# Designing a minibinder against an alphaproteobacterial cupin

The site on this cupin from Alphaproteobacteria is mostly β-strand, with aliphatic and aromatic side chains bordered by loops and interspersed with hydroxyls and arginines. A binder has to cover the greasy surface without crowding it, while leaving the polar groups a partner or access to water. All structures and binding changes described here come from computation, and none from experiment.

Target sequence: MSRRYAPAIRGLLAGAACTAALIQGISAAQAGTCPADKQLKQPRTVENAPDVGIRRETLSVVNVTGWRNLGDLRLRTRRLTVAVNGIVPFHRHDDRPSIVYVASGEIIEHSAFCSVPITHRTGEWTPEFGPGHAHWWENKSGKEVVLLSSDIVPPDMLDDPDM

Starting binder, 76 residues: GNKILLVKIEDDGSAKAYAFDLDKDEFVDVDSVDLKKDIDYFAMLVEDPKTGDYIANVVHIETGEAEKRIFTKVPS

In silico complex, binder last:
Amino acid sequence: MSRRYAPAIRGLLAGAACTAALIQGISAAQAGTCPADKQLKQPRTVENAPDVGIRRETLSVVNVTGWRNLGDLRLRTRRLTVAVNGIVPFHRHDDRPSIVYVASGEIIEHSAFCSVPITHRTGEWTPEFGPGHAHWWENKSGKEVVLLSSDIVPPDMLDDPDM
Amino acid sequence: GNKILLVKIEDDGSAKAYAFDLDKDEFVDVDSVDLKKDIDYFAMLVEDPKTGDYIANVVHIETGEAEKRIFTKVPS
């Protein structure tokens, strides 16, 4: 699962265009990542998908106030159970750092920074943070999907059901 | 088995992953770990602003049981 951790190749592609074709020998259709030729430099408009069939359970909350001088914060970990044909609704991560881990099943992400859908499978994780980061997800696998989501949020957001 | 997948968001917004072997009580090379078979726990790793240690909100992937764990350092 080292494909998530090839950021140097992505950075090198930005800085070393002339011979990048051979270095781009890393598969453009890697599962769990946006293929290199489908990555967008500016975010596209992503569908405002609804919240369908999601059960959310807060598993733990830890006080991380003062993290990176960003004030009063909590590290929240939730379990999301996504029903067959369920939809994780449109949401943003401009100022809400998050990591999603696929605990069971497989699920499709529609990301503002990718021109094609991205399939994420059991054992894979996705960082979600940065300006213009917006997406929604759908379960088209025919079985229930379980996600673990950790984010850093202000305390007043702990009761917000938003994704 | 019996390993924690730890993921940290770096200052530049990128993510770095680690694996901790609970049986050996030590970090192992995350690239050597079969993420579908060897990982039983997941955590986001966050720097503790008060101590400089690393806080991990460790969750058992199958049961959802959670426990806070502190690491004084991570592999460079």

The starting binder lays its strands across the site. Its L5, V7 and I9 cover target residues including I99, Y101 and W125, while its F42, M44 and V46 span the surface from target Y101 to W67. Each variant makes two edits to the running best, initially this design, and is compared with it.

## K16W/A66M

Binder K16, on strand 2, has no stable contact, and A66, on strand 7, grazes target L59 and S60. The pair is predicted to be severely damaging and is dropped. No reliable complex emerges. Methionine may need more room than alanine leaves, though the tryptophan could also be responsible.

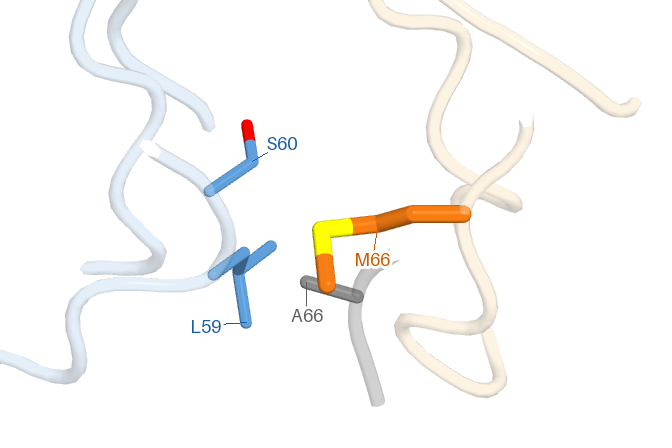
A66M beside target L59 and S60, with the old side chain gray, the new one orange and target residues blue. In every panel, a dashed line is a polar contact in that particular model; the text goes by what most predictions agree on, which may be fewer bonds.

## V33A/D38E

Neither binder V33, in a loop, nor D38, in the helix, touches the target consistently. The variant scores above the start and becomes the running best. The new side chains make no lasting contact either, but the pose shifts. Binder K8 no longer sits near the like charge of target R68, while binder E47 loses its salt bridge to R68 and hydrogen bond to target W67. Relief of repulsion may contribute, but the contacts offer no clear explanation.

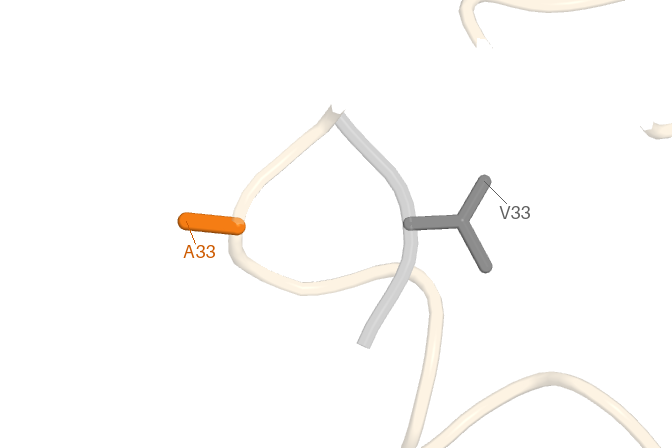
V33A, with the old binder laid onto the new pose and no target residue near enough to draw.

## P49N/T63W

Both edits fall in binder loops: P49 rests on target G66 and W67, and the backbone of T63 hydrogen-bonds to target R79. Predicted binding is much weaker, so neither is kept. The pose shifts and both positions lose their hold. Proline's rigid ring probably suits the surface beside the target tryptophan better than a polar amide, but the two losses cannot be weighed separately.

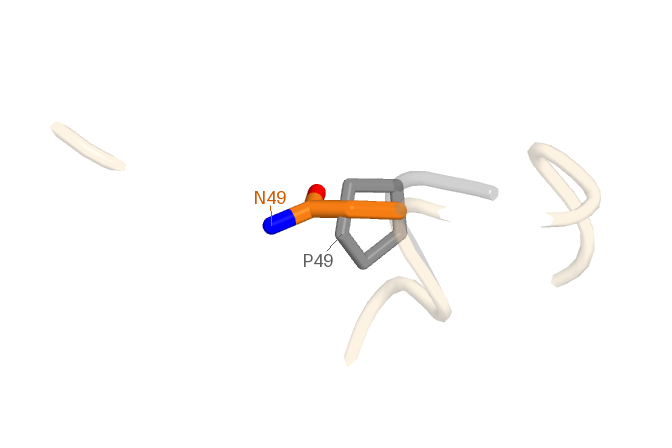
P49N, with the old binder laid onto the new pose and no target residue within drawing range.

## F42L/E47Y

Binder F42, on strand 4, nestles against target I99, Y101 and L148, while E47, on strand 5, now only brushes target W67. The variant is far inferior by the score and is discarded. Its placement is uncertain. Leucine keeps the hydrophobicity but gives up the flat ring, which may matter in this patch; the added tyrosine is another suspect.

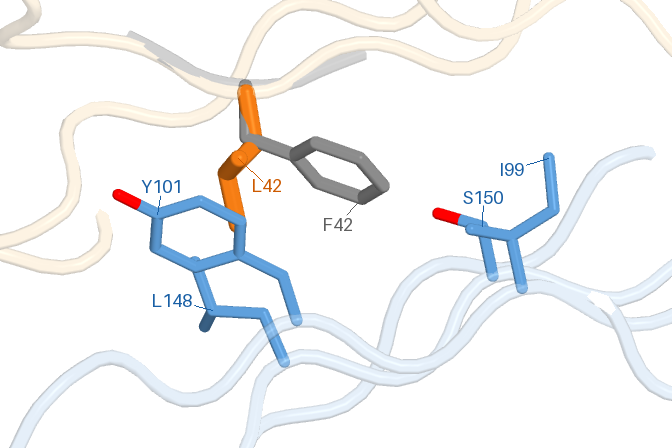
F42L laid onto the earlier pose, with target I99, Y101, L148 and S150.

## A17W/N57Q

On strand 2, binder A17 lies against target W125. On strand 6, N57 hydrogen-bonds to target S60 and touches V62 and L75. These edits are predicted to weaken binding sharply and are not retained. No dependable pose results. Tryptophan may not fit where a methyl meets the target's indole, and glutamine's extra carbon could carry the amide past the serine.

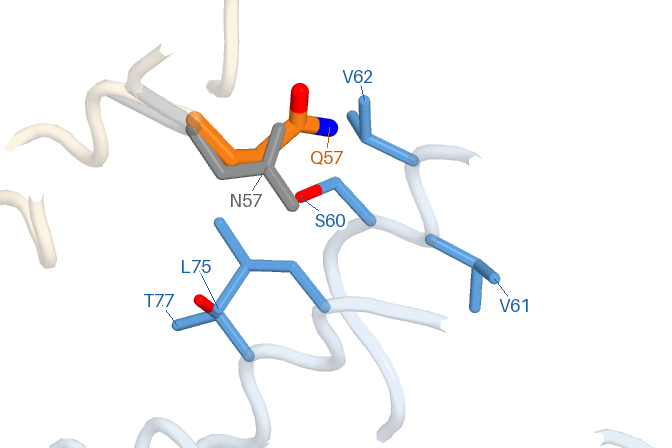
N57Q laid onto the earlier pose, with target S60, V61, V62, L75 and T77.

## V59F/I61V

Binder V59, on strand 6, contacts target L59, T77 and L148, and I61, in the following loop, contacts target Y101 and A103. The variant falls far below the running best in score and is set aside. It cannot be docked with confidence. Plausibly the ring overfills one space while the shorter valine underfills the other.

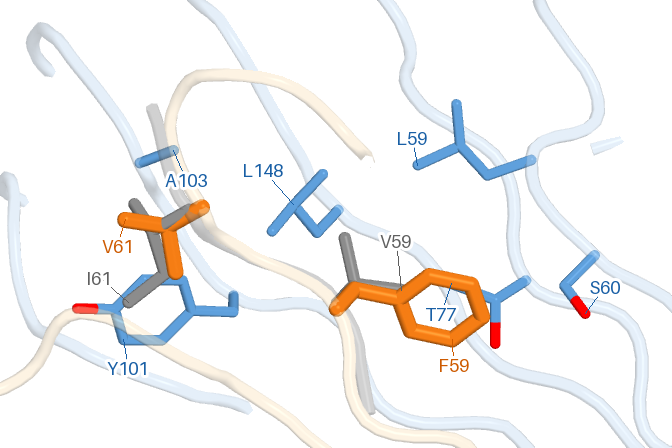
V59F/I61V with target L59, S60, T77, Y101, A103 and L148.

## V46M/A66L

Binder V46, on strand 5, sits among target V64, W67, L75 and I152; binder A66 skims target L59 and S60. A large loss of affinity is predicted, and the running best stands. There is no trustworthy pose. Both edits add hydrophobic bulk, so crowding is a reasonable guess, and methionine also lacks valine's strand-favoring branch.

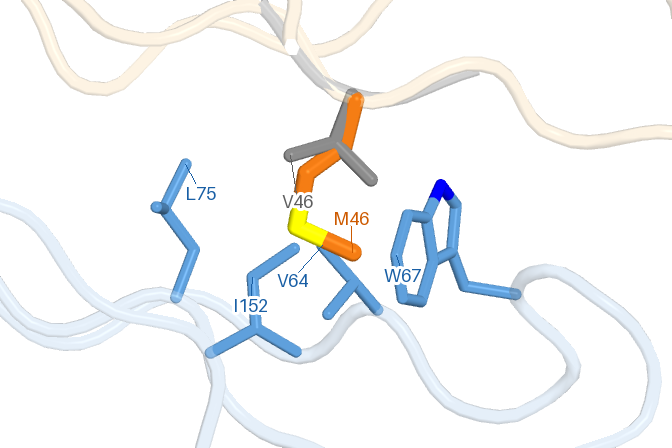
V46M laid onto the earlier pose, with target V64, W67, L75 and I152.

## D11Q/I61W

Binder D11, in a loop, forms a salt bridge with target R68, while binder I61 leans on target Y101 and A103. The variant is predicted to bind more weakly and is dropped. In its different pose, neutral Q11 has no stable partner, and W61 meets target V64, W67, R68, L70 and I152. The indole thus finds another patch, which apparently does not compensate for the original arrangement.

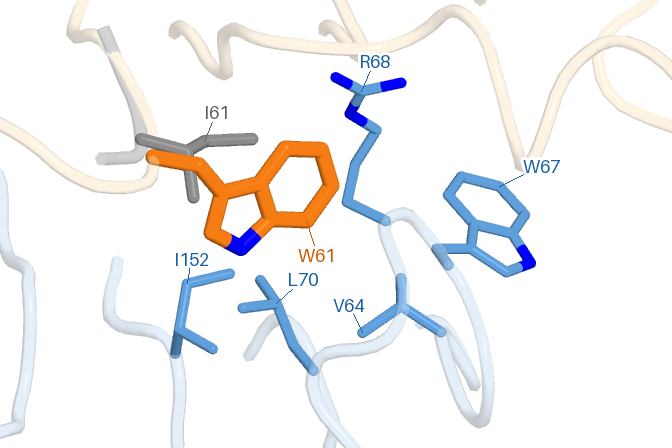
I61W with target V64, W67, R68, L70 and I152, the old binder laid onto the new pose.

## F42K/M44Y

These strand 4 neighbors cover the center of the site: binder F42 meets target I99, Y101 and L148, and binder M44 meets target L75, P97, I99, S150 and I152. The edits are predicted to be highly damaging and are abandoned. No convincing complex forms in the model. Burying lysine's charge would be costly, and a rigid tyrosine may not follow the contours that methionine can.

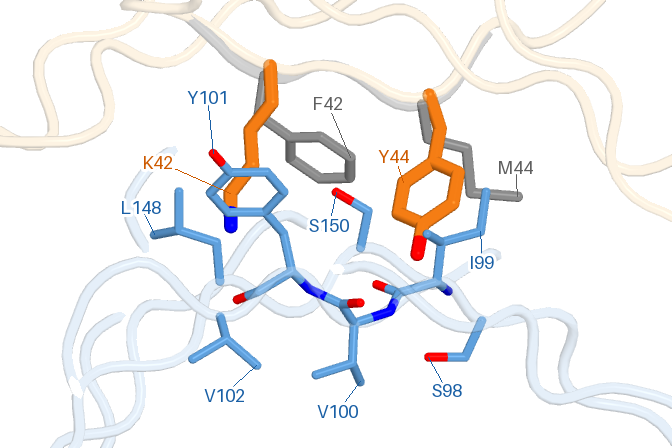
F42K/M44Y laid onto the earlier pose, with target S98, I99, V100, Y101, V102, L148 and S150.

## E10M/H60N

Binder E10, on strand 1, lightly touches target R68, and H60, on strand 6, has no persistent contact. The variant is superior by the score and takes over as the running best. The pose shifts, yet M10 still only grazes R68 and N60 engages nothing. These contacts do not account for the gain.

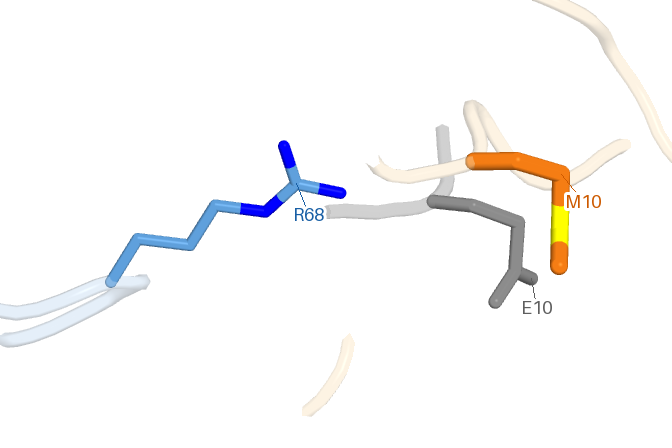
E10M beside target R68.

## F42I/I55V

Binder F42 occupies the patch at target I99, Y101 and L148, while I55, on strand 6, skims target V62, N63, V64 and L75. Binding is predicted to weaken greatly, and the edits are left behind. The pose is unresolved. As with leucine, an aliphatic chain may be a poor substitute for the ring, although the shortening at binder position 55 could contribute.

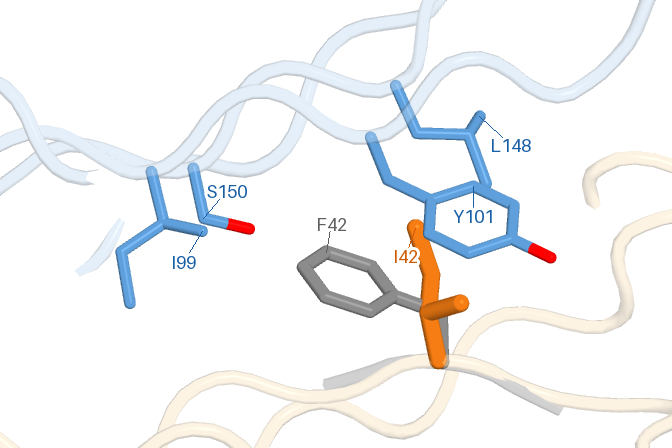
F42I laid onto the earlier pose, with target I99, Y101, L148 and S150.

## I4L/A15P

Binder I4, on strand 1, makes no regular contact, whereas A15, on strand 2, touches target P127. This variant scores far below the running best and is discarded. No pose is well supported. Proline removes a backbone hydrogen-bond donor and may distort the strand, making it the likelier cause.

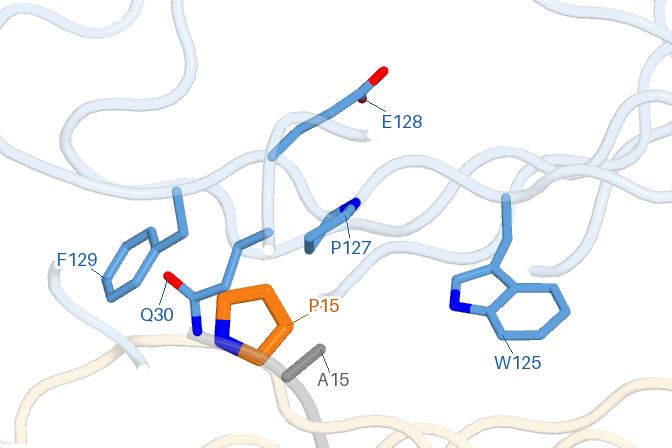
A15P with target Q30, W125, P127, E128 and F129.

## E47R/V59Y

Binder E47 has only glancing contact with target W67, and binder V59 fits against target L59, T77 and L148. The pair is predicted to bind far more weakly and is not adopted. Docking is again inconclusive. Tyrosine may crowd the same space as phenylalanine, and the new arginine could repel target R68.

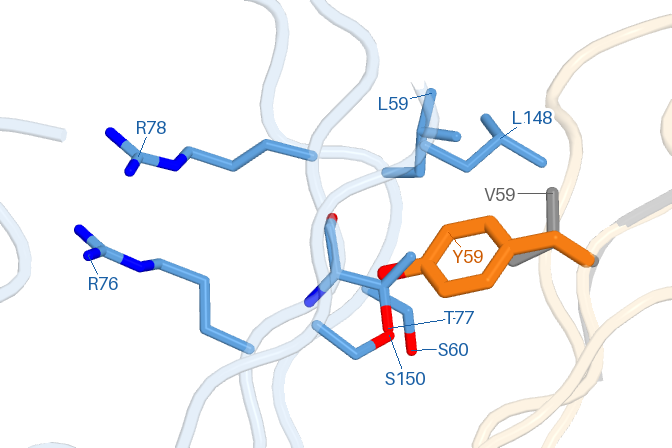
V59Y laid onto the earlier pose, with target L59, S60, R76, T77, R78, L148 and S150.

## K37L/D53K

Binder K37, in the helix, and D53, on strand 6, both lack sustained target contacts. The edits are predicted to be advantageous, and the variant becomes the running best. Neither new side chain engages the target, but the backbone of binder M10 gains a hydrogen bond to target R68. A subtle adjustment of the binder may be responsible, through either edit or both.

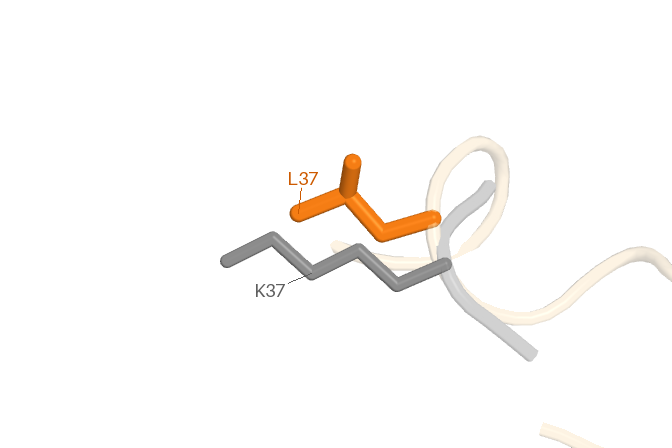
K37L, with no target residue close enough to draw.

## F42Y/N57Q

Binder F42 lies against target I99, Y101 and L148; binder N57 hydrogen-bonds to target S60 and touches V62. By the score the variant is greatly inferior, so it is dropped. It has no reliable pose. Tyrosine keeps the ring but may bury an unpaired hydroxyl. N57Q also appeared in an earlier large loss, so it could suffice to explain this one.

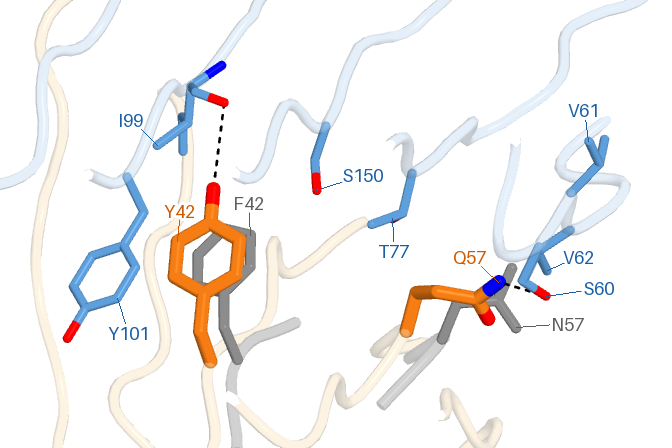
F42Y/N57Q with target S60, V61, V62, T77, I99, Y101 and S150.

## P49E/A66V

Binder P49 sits on target G66 and W67, and binder A66 just reaches target L59 and S60. The prediction is for much weaker binding, and the running best is unchanged. The model settles on no clear placement. Glutamate, like asparagine, gives up proline's rigidity and nonpolar face, while valine again enlarges a position that may have little room.

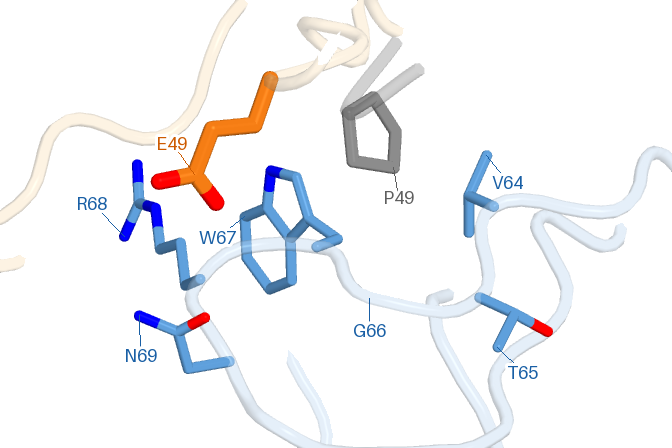
P49E laid onto the earlier pose, with target V64, T65, G66, W67, R68 and N69.

## A15D/I61Y

Binder A15 now touches target W125 as well as P127, and binder I61 contacts target Y101 and A103. The combination is predicted to be very damaging and is not carried forward. Its pose is uncertain. Aspartate would press a charge against nonpolar rings, and tyrosine, like valine and tryptophan, may match this surface less well than isoleucine.

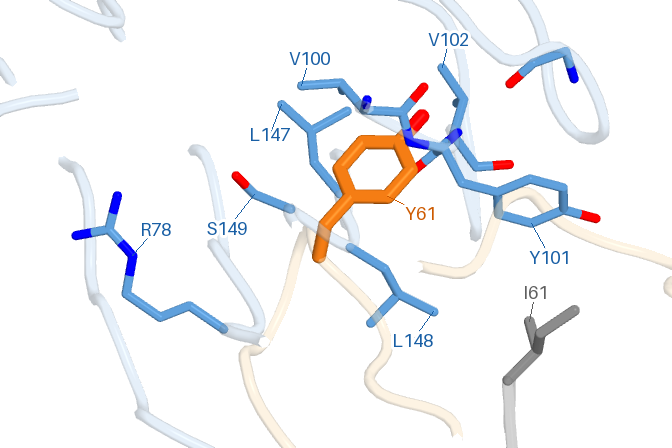
I61Y laid onto the earlier pose, with target R78, V100, Y101, V102, E124, L147, L148 and S149.

## D11E/I55V

Binder D11 pairs with target R68, and binder I55 now rests on target V62. Though conservative, the edits score far below the running best and are dropped. The pose shifts: E11 touches R68 without a salt bridge, and V55 only grazes target V62, V64 and L75. Side-chain length seems to matter even when charge and hydrophobicity are preserved.

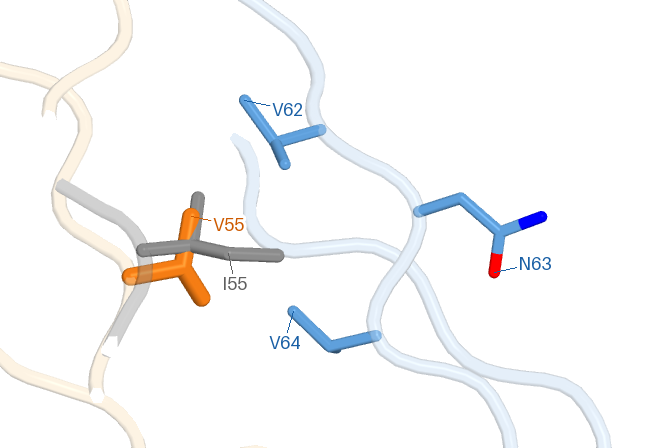
I55V with target V62, N63 and V64.

## The resulting design

The best design overall is the K37L/D53K variant, which also carries V33A/D38E and E10M/H60N. It scores far above the start, and its interface is predicted with confidence.

Final sequence: GNKILLVKIMDDGSAKAYAFDLDKDEFVDVDSADLKLEIDYFAMLVEDPKTGKYIANVVNIETGEAEKRIFTKVPS

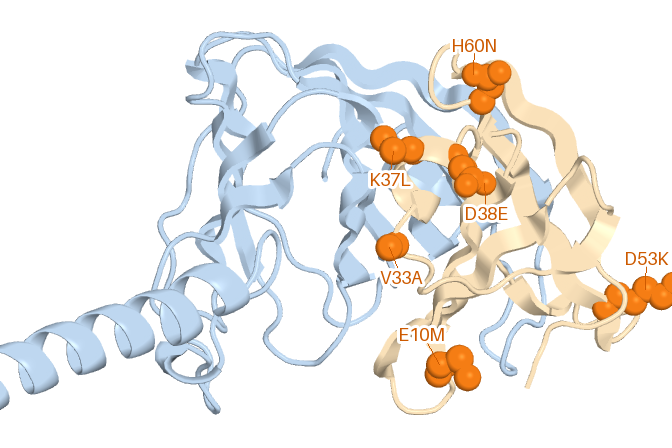
The whole final complex, with the target pale blue, the binder pale orange and side chains that differ from the start as orange spheres.

## What this target wants from a binder

The predictions favor a closely fitted hydrophobic center. Binder F42 supplies a plain aromatic ring against target I99, Y101 and L148, M44 a flexible chain beside I99 and I152, and V46 a compact branch at W67 and L75. Aliphatic binder residues L5, V7, I9, I55, V59 and I61 extend the cover. Small A15 and A17 suit target W125, and binder P49 suits target W67.

At the rim, short polar side chains are favored: binder D11 for target R68 and binder N57 for target S60. Backbone hydrogen bonds link binder I9 and M10 to R68, and binder T63 to target R79.

The predictions argue against extra bulk at binder positions 59 and 66, charge on the nonpolar patches, proline in strand 2, and even conservative swaps at established contacts. Because edits came in pairs, each preference is an inference. The modelled gains all came from positions with little or no target contact, so the favored course is to preserve the contacting side chains and vary those around them.